Scientist: The target is a redoxin from Pseudomonadota: MADFHGRVILLNLWATWCPPRREEMPSLDRLNAKRGGPDFEVVALSIDRDPDLVKPFYQDFGIRTLKHYVDPTTKVSDTLRAPGVPTTLLIDQEGREIGRAMEPAAWDGPQVEALIDGALLYPSVRDSK

The starting antibody Fv, with heavy (HC) and light (LC) chains each numbered sequentially, is: VH: QVQLVQSGAEVKKPGSSVKVSCKASGYTFDDYAISWVRQAPGQGLEYLGIIILEYDYINYNEKFKGRVTITADKSTSTAYMELSSLRSEDTAVYYCAREPLDGSIYVFSIDVWGQGTMVTVSS VL: DVVMTQSPLSLPVTLGQPASISCRSSQSLLYIKGNNLLYWFQQRPGQSPRRLIYKASNRDSGVPDRFSGSGSGTDFTLKISRVEAEDVGVYYCMQNMDYPYTFGQGTKLEIK

Structure prediction before any mutation:
């Protein structure tokens, strides 16, 4: 998590075997392609026990921009108190959670982009929540 | 040999709870999932939920949300399903089933069933 | 939920004759690498279900070659080329494309 300091992060906890991922993961990849850069990144963190499943999954589902992030021992997932997959968190530039969703979504839509815009433009507002 | 051995038949009153056990043998319990499916007398099959043991991940059929609890004890290779607030329409045979992961397509699926546990709910 | 519809629901067959059971899903079951997430189970009288076919067309170990599965997308078929007495029972299709897993209503195969 310290590696992402200075960026707004959309953190998605997922697994190759979970049925919602087949639609959700491509939408995350499209969001990252559109918005990823120095100030924002989509971080798709796999909890698959065999992390070697992730790259073939990316190839099979046409995932082009998401990086290979894995948490096979669930250390990060447990620290974030995530109850399972899918779980998606919006994290500010200081590593603070400013929102979470426990259900799959189409992540490349205008509502999600508005949340990202808000996180990028009003960092002090997050401290009041 | 792969085996799933379930606990014996139960007769319950409405409003009570039942906990069915499913003991696995012949394979590495933690590497598989266990799902639960029921069959009312003369009726078809109905999915209750799944536990994926490697991840402690559980999915419940929303039809039973709040009434079904699925757990497991890895030290005894035993899965459990508890159904609360029993009604007469919960009378059924309850099955556990094992699910291997097909890593080539990233899918768990049922391959072996337990023998079933008859649960009868009557006044 | 994905709706699975079987036909016929009752299938009386003469010994030695073929049998065919249809299963239709409310959405495509075609997944990656050409795999369909459709399964066939046999339940003999008084027994638990037994897997016959996985991923639409793959016969399970120990299942006689008179059983075959076919189809793709939304329409699937289980065929028995020559019905034997031990084939009496109820046959179910199932999908695991989405939670909850759902089953067809079952097809009761009986010998005339």
């Amino acid at each position: 998590m310290a590696d992402f300091h200075g960026r707004v992060i959309l953190l998605n906890l997922w697994a190759t075997w979970c049925p919602p991922r087949r639609e959700e993961m491509p939408s995350l990849d499209r969001l990252n392609a559109k918005r990823g850069g120095p100030d924002f990144e989509v971080v798709a963190l796999s909890i698959d026990r065999d992390p070697d499943l992730v790259k073939p999954f990316y190839q099979d589902f046409g995932i082009r921009t998401l990086k290979h992030y894995v948490d096979p021992t669930t250390k990060v997932s447990d620290t974030l108190r995530a109850p399972g997959v899918p779980t998606t968190l919006l994290i500010d530039q200081e590593g603070r959670e400013i929102g979470r969703a426990m259900e799959p979504a189409a992540w490349d839509g205008p509502q999600v982009e508005a949340l990202i815009d808000g996180a990028l433009l009003y960092p002090s507002v997050r401290d009041s929540k | 040999q792969v085996q799933l051995v379930q606990s014996g038949a139960e007769v319950k009153k409405p409003g009570s709870s039942v906990k069915v056990s499913c003991k696995a043998s012949g394979y590495t319990f933690d590497d598989y999932a266990i799902s639960w499916v029921r069959q009312a007398p003369g009726q078809g099959l109905e999915y209750l939920g799944i536990i994926i043991l490697e991840y402690d991940y559980i999915n419940y059929n929303e039809k039973f949300k709040g009434r079904v609890t699925i757990t497991a004890d890895k030290s005894t290779s035993t899965a459990y399903m508890e159904l609360s607030s029993l009604r007469s329409e919960d009378t059924a045979v309850y099955y556990c089933a094992r699910e291997p992961l097909d890593g080539s397509i990233y899918v768990f699926s049922i391959d072996v069933w337990g023998q079933g546990t008859m649960v009868t709910v009557s006044s | 939920d994905v709706v699975m519809t079987q036909s016929p629901l009752s299938l009386p067959v003469t010994l030695g004759q073929p049998a065919s059971i249809s299963c239709r899903s409310s959405q495509s079951l075609l997944y990656i690498k050409g795999n369909n997430l459709l399964y066939w189970f046999q339940q003999r009288p008084g027994q638990s279900p037994r897997r016959l076919i996985y991923k639409a067309s793959n016969r399970d170990s120990g299942v006689p070659d008179r059983f075959s599965g076919s189809g793709s997308g939304t329409d699937f078929t289980l065929k028995i080329s020559r019905v034997e007495a031990e084939d009496v029972g109820v046959y179910y299709c199932m999908q695991n494309m989405d939670y909850p897993y759902t089953f067809g209503q079952g097809t009761k195969l009986e010998i005339k």

Colleague: All structures and binding outcomes here are computational predictions, not measurements.

Scientist: What does HC G103K do in the first trial?

Colleague: This CDR-H3 glycine has no contacts to describe, because the starting antibody cannot be reliably placed on the target. With lysine, predicted affinity is higher, and this becomes the parent. HC K103 forms a salt bridge with target D50 and rests against L53, so both its charge and its long aliphatic stem probably help.

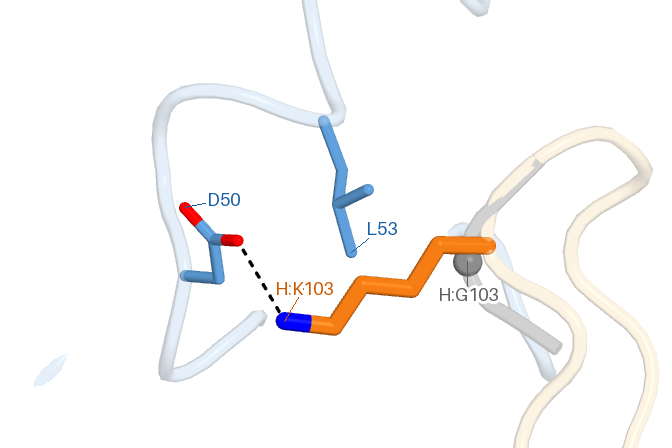
HC G103K beside target D50 and L53, with the old side chain gray, the new one orange and target residues blue. The close-ups each come from a single predicted structure, whose polar contacts are dashed; the text follows the consensus of the predictions, so the two can differ.

Scientist: What about HC K103P with LC I32S?

Colleague: The lysine holds target D50 and L53, while LC I32, in CDR-L1, lies against target D60 and F61. The pair is predicted to destabilize the complex greatly. No dependable binding mode remains. Proline removes the charge and constrains the loop, and serine gives up nonpolar surface, so either could be responsible.

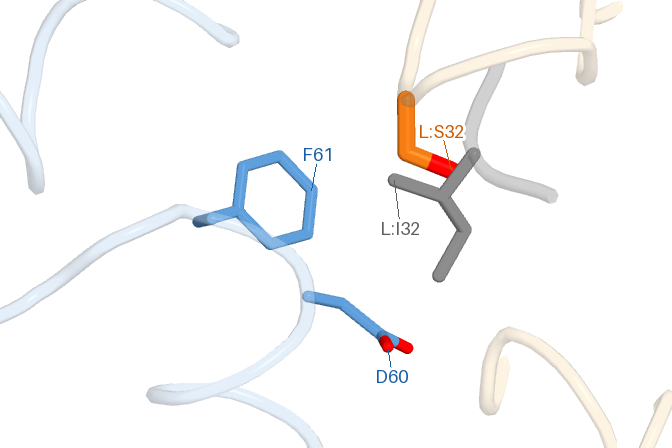
LC I32S with target D60 and F61.

Scientist: And HC Y55V with HC Y106K?

Colleague: HC Y55, in CDR-H2, contacts target W17, I47, D48 and R49, hydrogen bonding to W17 and the R49 backbone. HC Y106, in CDR-H3, nestles among target T16, L53, F57, D60 and F61, with hydrogen bonds to R21, D60 and the P56 and F57 backbone. Predicted affinity is far lower, and the antibody's placement becomes uncertain. Presumably these replacements cannot reproduce tyrosine's combination of broad ring and hydroxyl.

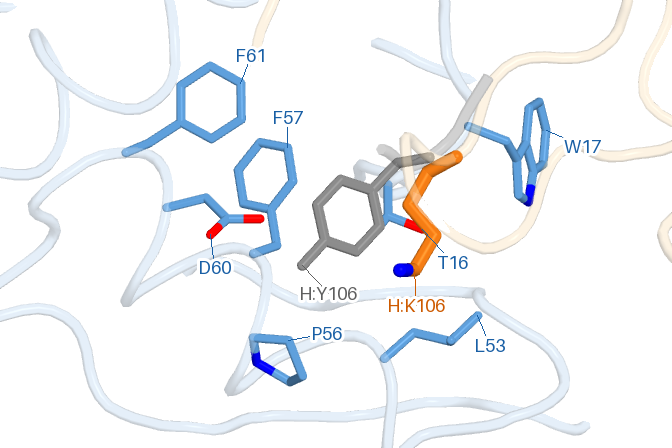
HC Y106K amid target T16, W17, L53, P56, F57, D60 and F61.

Scientist: How does LC I32K with LC D98L fare?

Colleague: The isoleucine touches target D60 and F61, and LC D98, in CDR-L3, forms a salt bridge with target R22. The mutations are predicted to destabilize the complex severely, leaving no trustworthy contacts. Putting charge beside a phenylalanine ring may hurt, as may leaving the arginine unpaired.

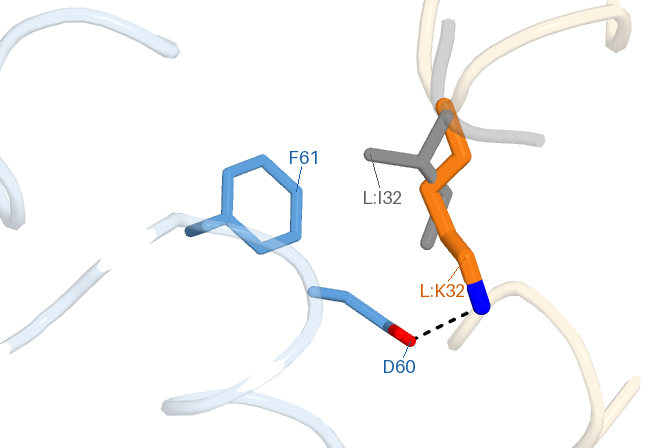
LC I32K near target D60 and F61.

Scientist: What happens with HC L101V plus HC F108Y?

Colleague: Both sit in CDR-H3, where the leucine grazes target W17 and L53 and the phenylalanine leans on W17. Predicted affinity is essentially unchanged, so the parent stays. Tyrosine still meets W17, while valine makes no lasting contact. HC K103 loses its grip on target D50 and L53, and LC D98 its salt bridge, suggesting these contacts are not indispensable.

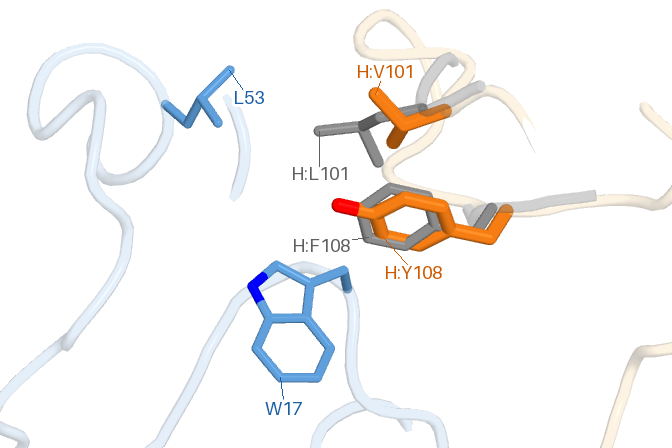
HC F108Y and HC L101V with target W17 and L53.

Scientist: And HC F108I alone?

Colleague: That removes the ring lying against target W17. Predicted affinity holds about level, and the mutation is not kept. Isoleucine only brushes W17, while HC Y55 trades its W17 hydrogen bond for one to the target I47 backbone and reaches T74. An aromatic ring seems optional at HC 108.

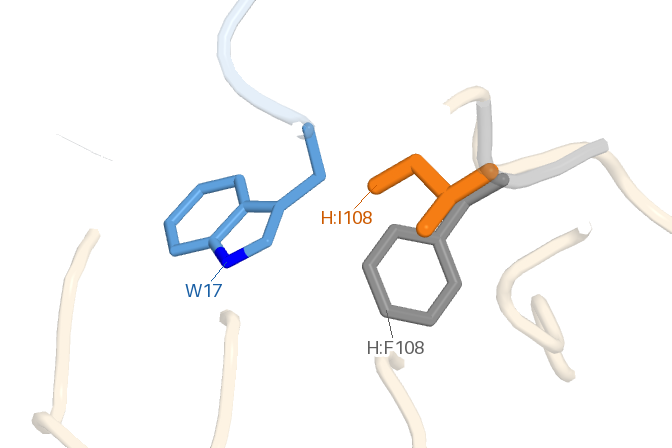
HC F108I beside target W17.

Scientist: What if HC Y55V comes with HC Y106D?

Colleague: These tyrosines cover target W17 and the helix carrying F57 and D60, respectively. Predicted affinity is much lower, with no credible docked arrangement. Aspartate might be repelled by target D60, but lysine also fares badly, so lost aromatic packing is a likelier shared cause. Both trials include HC Y55V, so neither position can be singled out.

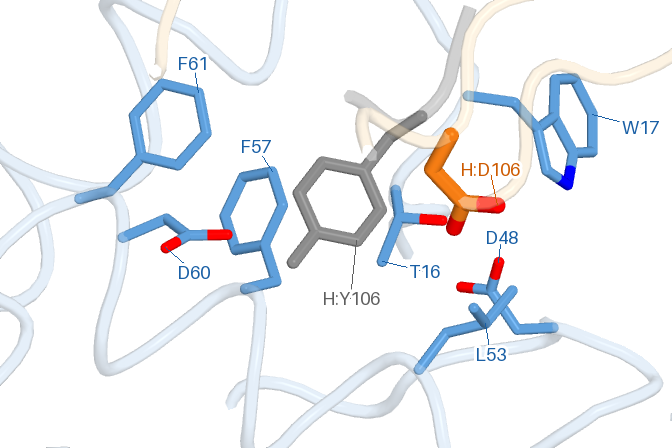
HC Y106D, overlaid on the parent's pose, with target T16, W17, D48, L53, F57, D60 and F61.

Scientist: How about HC Y57G with LC Y31E?

Colleague: HC Y57, in CDR-H2, presses on target W17. LC Y31, in CDR-L1, hydrogen bonds to target R21 and contacts R22 and F61. This combination is predicted to destabilize the complex strongly. No clear binding geometry emerges, plausibly because two separate patches each lose a ring.

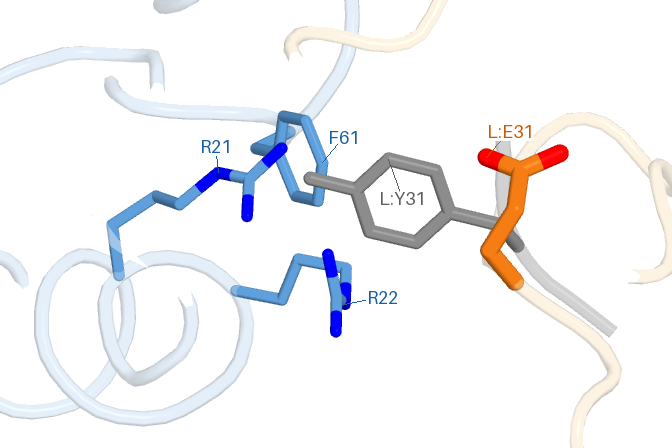
LC Y31E with target R21, R22 and F61.

Scientist: What do LC I32F and LC D98E do?

Colleague: The originals meet target D60 and F61, and target R22, respectively. Predicted affinity is far lower, and the new contacts cannot be trusted. Each mutation keeps its chemical class but adds size, so crowding at either site is possible.

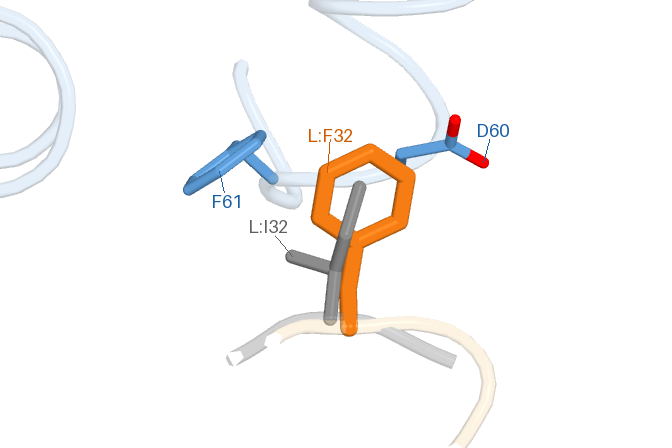
LC I32F next to target D60 and F61.

Scientist: And HC K103G with HC V107T?

Colleague: The lysine engages target D50 and L53, while the CDR-H3 valine skims R21. Predicted affinity is lower. Glycine hardly reaches L53, and threonine finds no steady partner. HC Y106 also loses target F61, and LC M97 its backbone hydrogen bond with target R22. Losing lysine probably contributes, given the first trial.

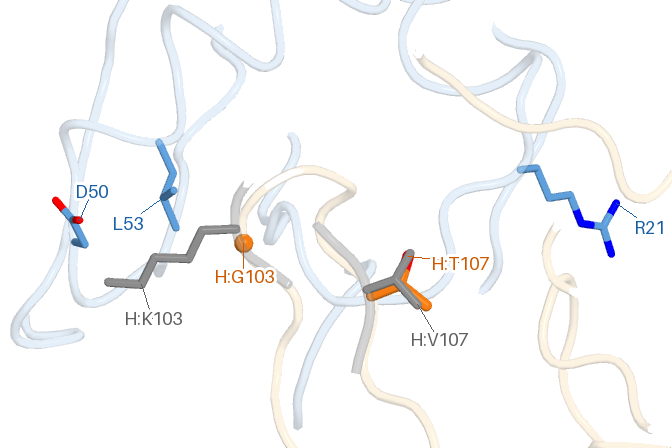
HC K103G and HC V107T with target R21, D50 and L53.

Scientist: What about LC Y31F with LC N35H?

Colleague: In CDR-L1, the tyrosine contacts target R21, R22 and F61, whereas the asparagine has no consistent target partner. The pair is predicted to stabilize the complex and becomes the parent. Phenylalanine keeps the R22 packing without the R21 hydrogen bond, and histidine makes no firm contact. HC Y55 swaps its hydrogen bonds to target W17 and R49 for one to S77 and touches T74 and G84, while LC M97 loses its backbone bond. These exchanges do not clearly explain the gain.

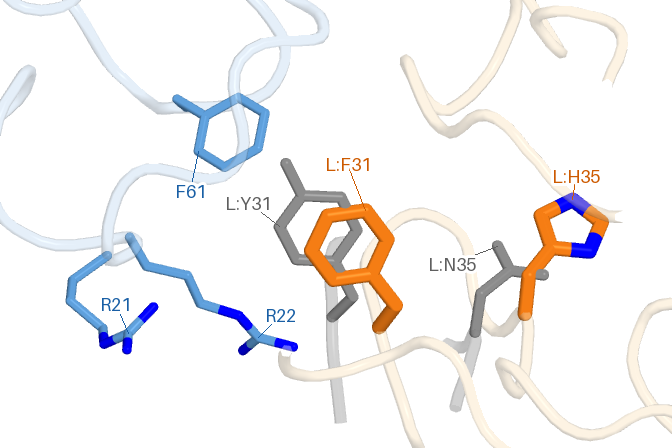
LC Y31F and LC N35H with target R21, R22 and F61.

Scientist: How does HC E54D with LC K33N turn out?

Colleague: HC E54, in CDR-H2, packs and hydrogen bonds with target W17 and R49, close to the similarly charged D48. LC K33, in CDR-L1, forms a salt bridge with target D60. Predicted affinity is sharply lower, without a reliable bound structure. The shorter acid may miss its partners, or the lost positive charge may matter.

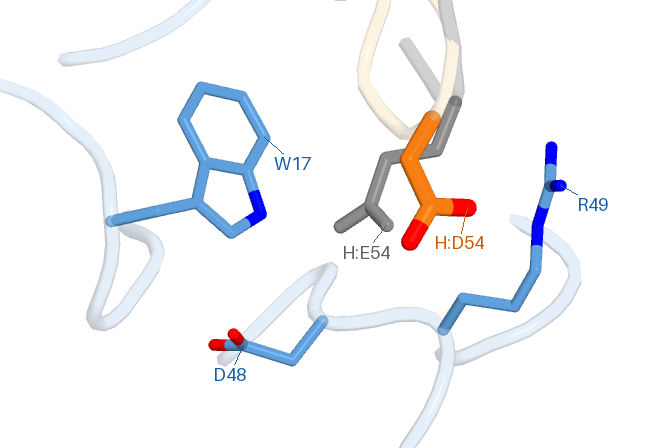
HC E54D, overlaid on the parent's pose, with target W17, D48 and R49.

Scientist: And LC F31D by itself?

Colleague: The phenylalanine lies along target R22. Aspartate is predicted to destabilize the complex greatly, and no convincing placement survives. Despite the nearby arginines, this position apparently needs packing surface more than negative charge, consistent with the trial containing LC Y31E.

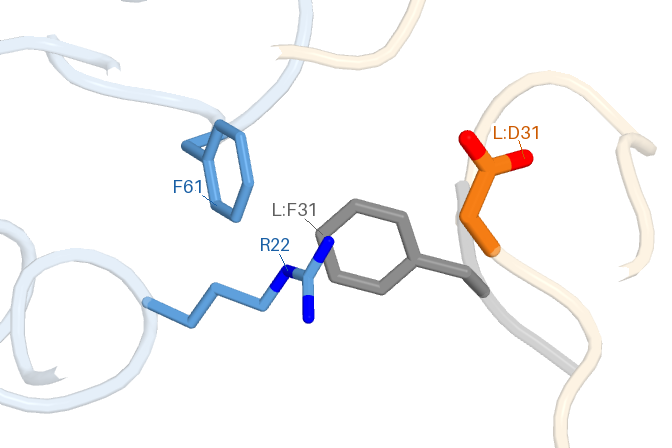
LC F31D beside target R22 and F61.

Scientist: What comes of HC L53P with HC V107Q?

Colleague: The CDR-H2 leucine just brushes target R49, and the valine has no persistent contact in this parent. Predicted affinity is higher, and both mutations are kept. Glutamine hydrogen bonds to target R21, perhaps reaching where valine and threonine cannot. Proline makes no steady contact but may reshape its loop: HC E54 gains a salt bridge with target R49, and HC Y55 leaves T74, S77 and G84 to regain its W17 and R49 hydrogen bonds. Either mutation could supply the gain.

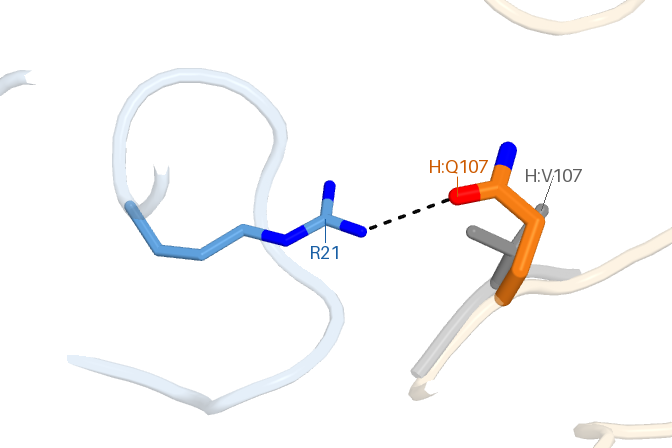
HC V107Q with target R21.

Scientist: Which design is best overall?

Colleague: It carries HC L53P, G103K and V107Q with LC Y31F and N35H. Its predicted affinity is far higher than the start's, though the modelled interface is only moderately certain: VH: QVQLVQSGAEVKKPGSSVKVSCKASGYTFDDYAISWVRQAPGQGLEYLGIIIPEYDYINYNEKFKGRVTITADKSTSTAYMELSSLRSEDTAVYYCAREPLDKSIYQFSIDVWGQGTMVTVSS VL: DVVMTQSPLSLPVTLGQPASISCRSSQSLLFIKGHNLLYWFQQRPGQSPRRLIYKASNRDSGVPDRFSGSGSGTDFTLKISRVEAEDVGVYYCMQNMDYPYTFGQGTKLEIK

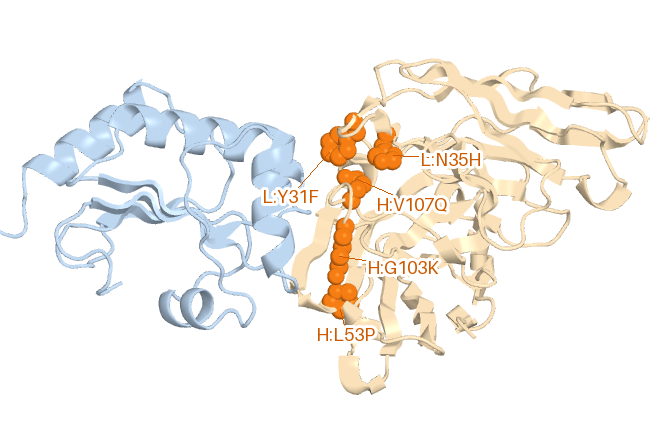
The whole final complex, with the target pale blue, the binder pale orange and side chains that differ from the start as orange spheres.

Scientist: So what does this target want from a binder?

Colleague: The predictions favor aromatic packing on three patches: HC Y55 and Y57 around target W17, HC Y106 along the helix bearing target F57, and LC F31 against target R22 and F61. Of these, only LC 31 has a single mutation to support it. Around them, they favor lysine at HC 103 for target D50 and, on evidence from paired mutations, HC E54 for target R49, HC Q107 for target R21, and LC I32 and K33 near target D60. HC 101 and 108 tolerate the modest substitutions tried. The changes to avoid are replacing the main rings with small or charged residues and, less certainly, altering size or charge at LC 32 and 98.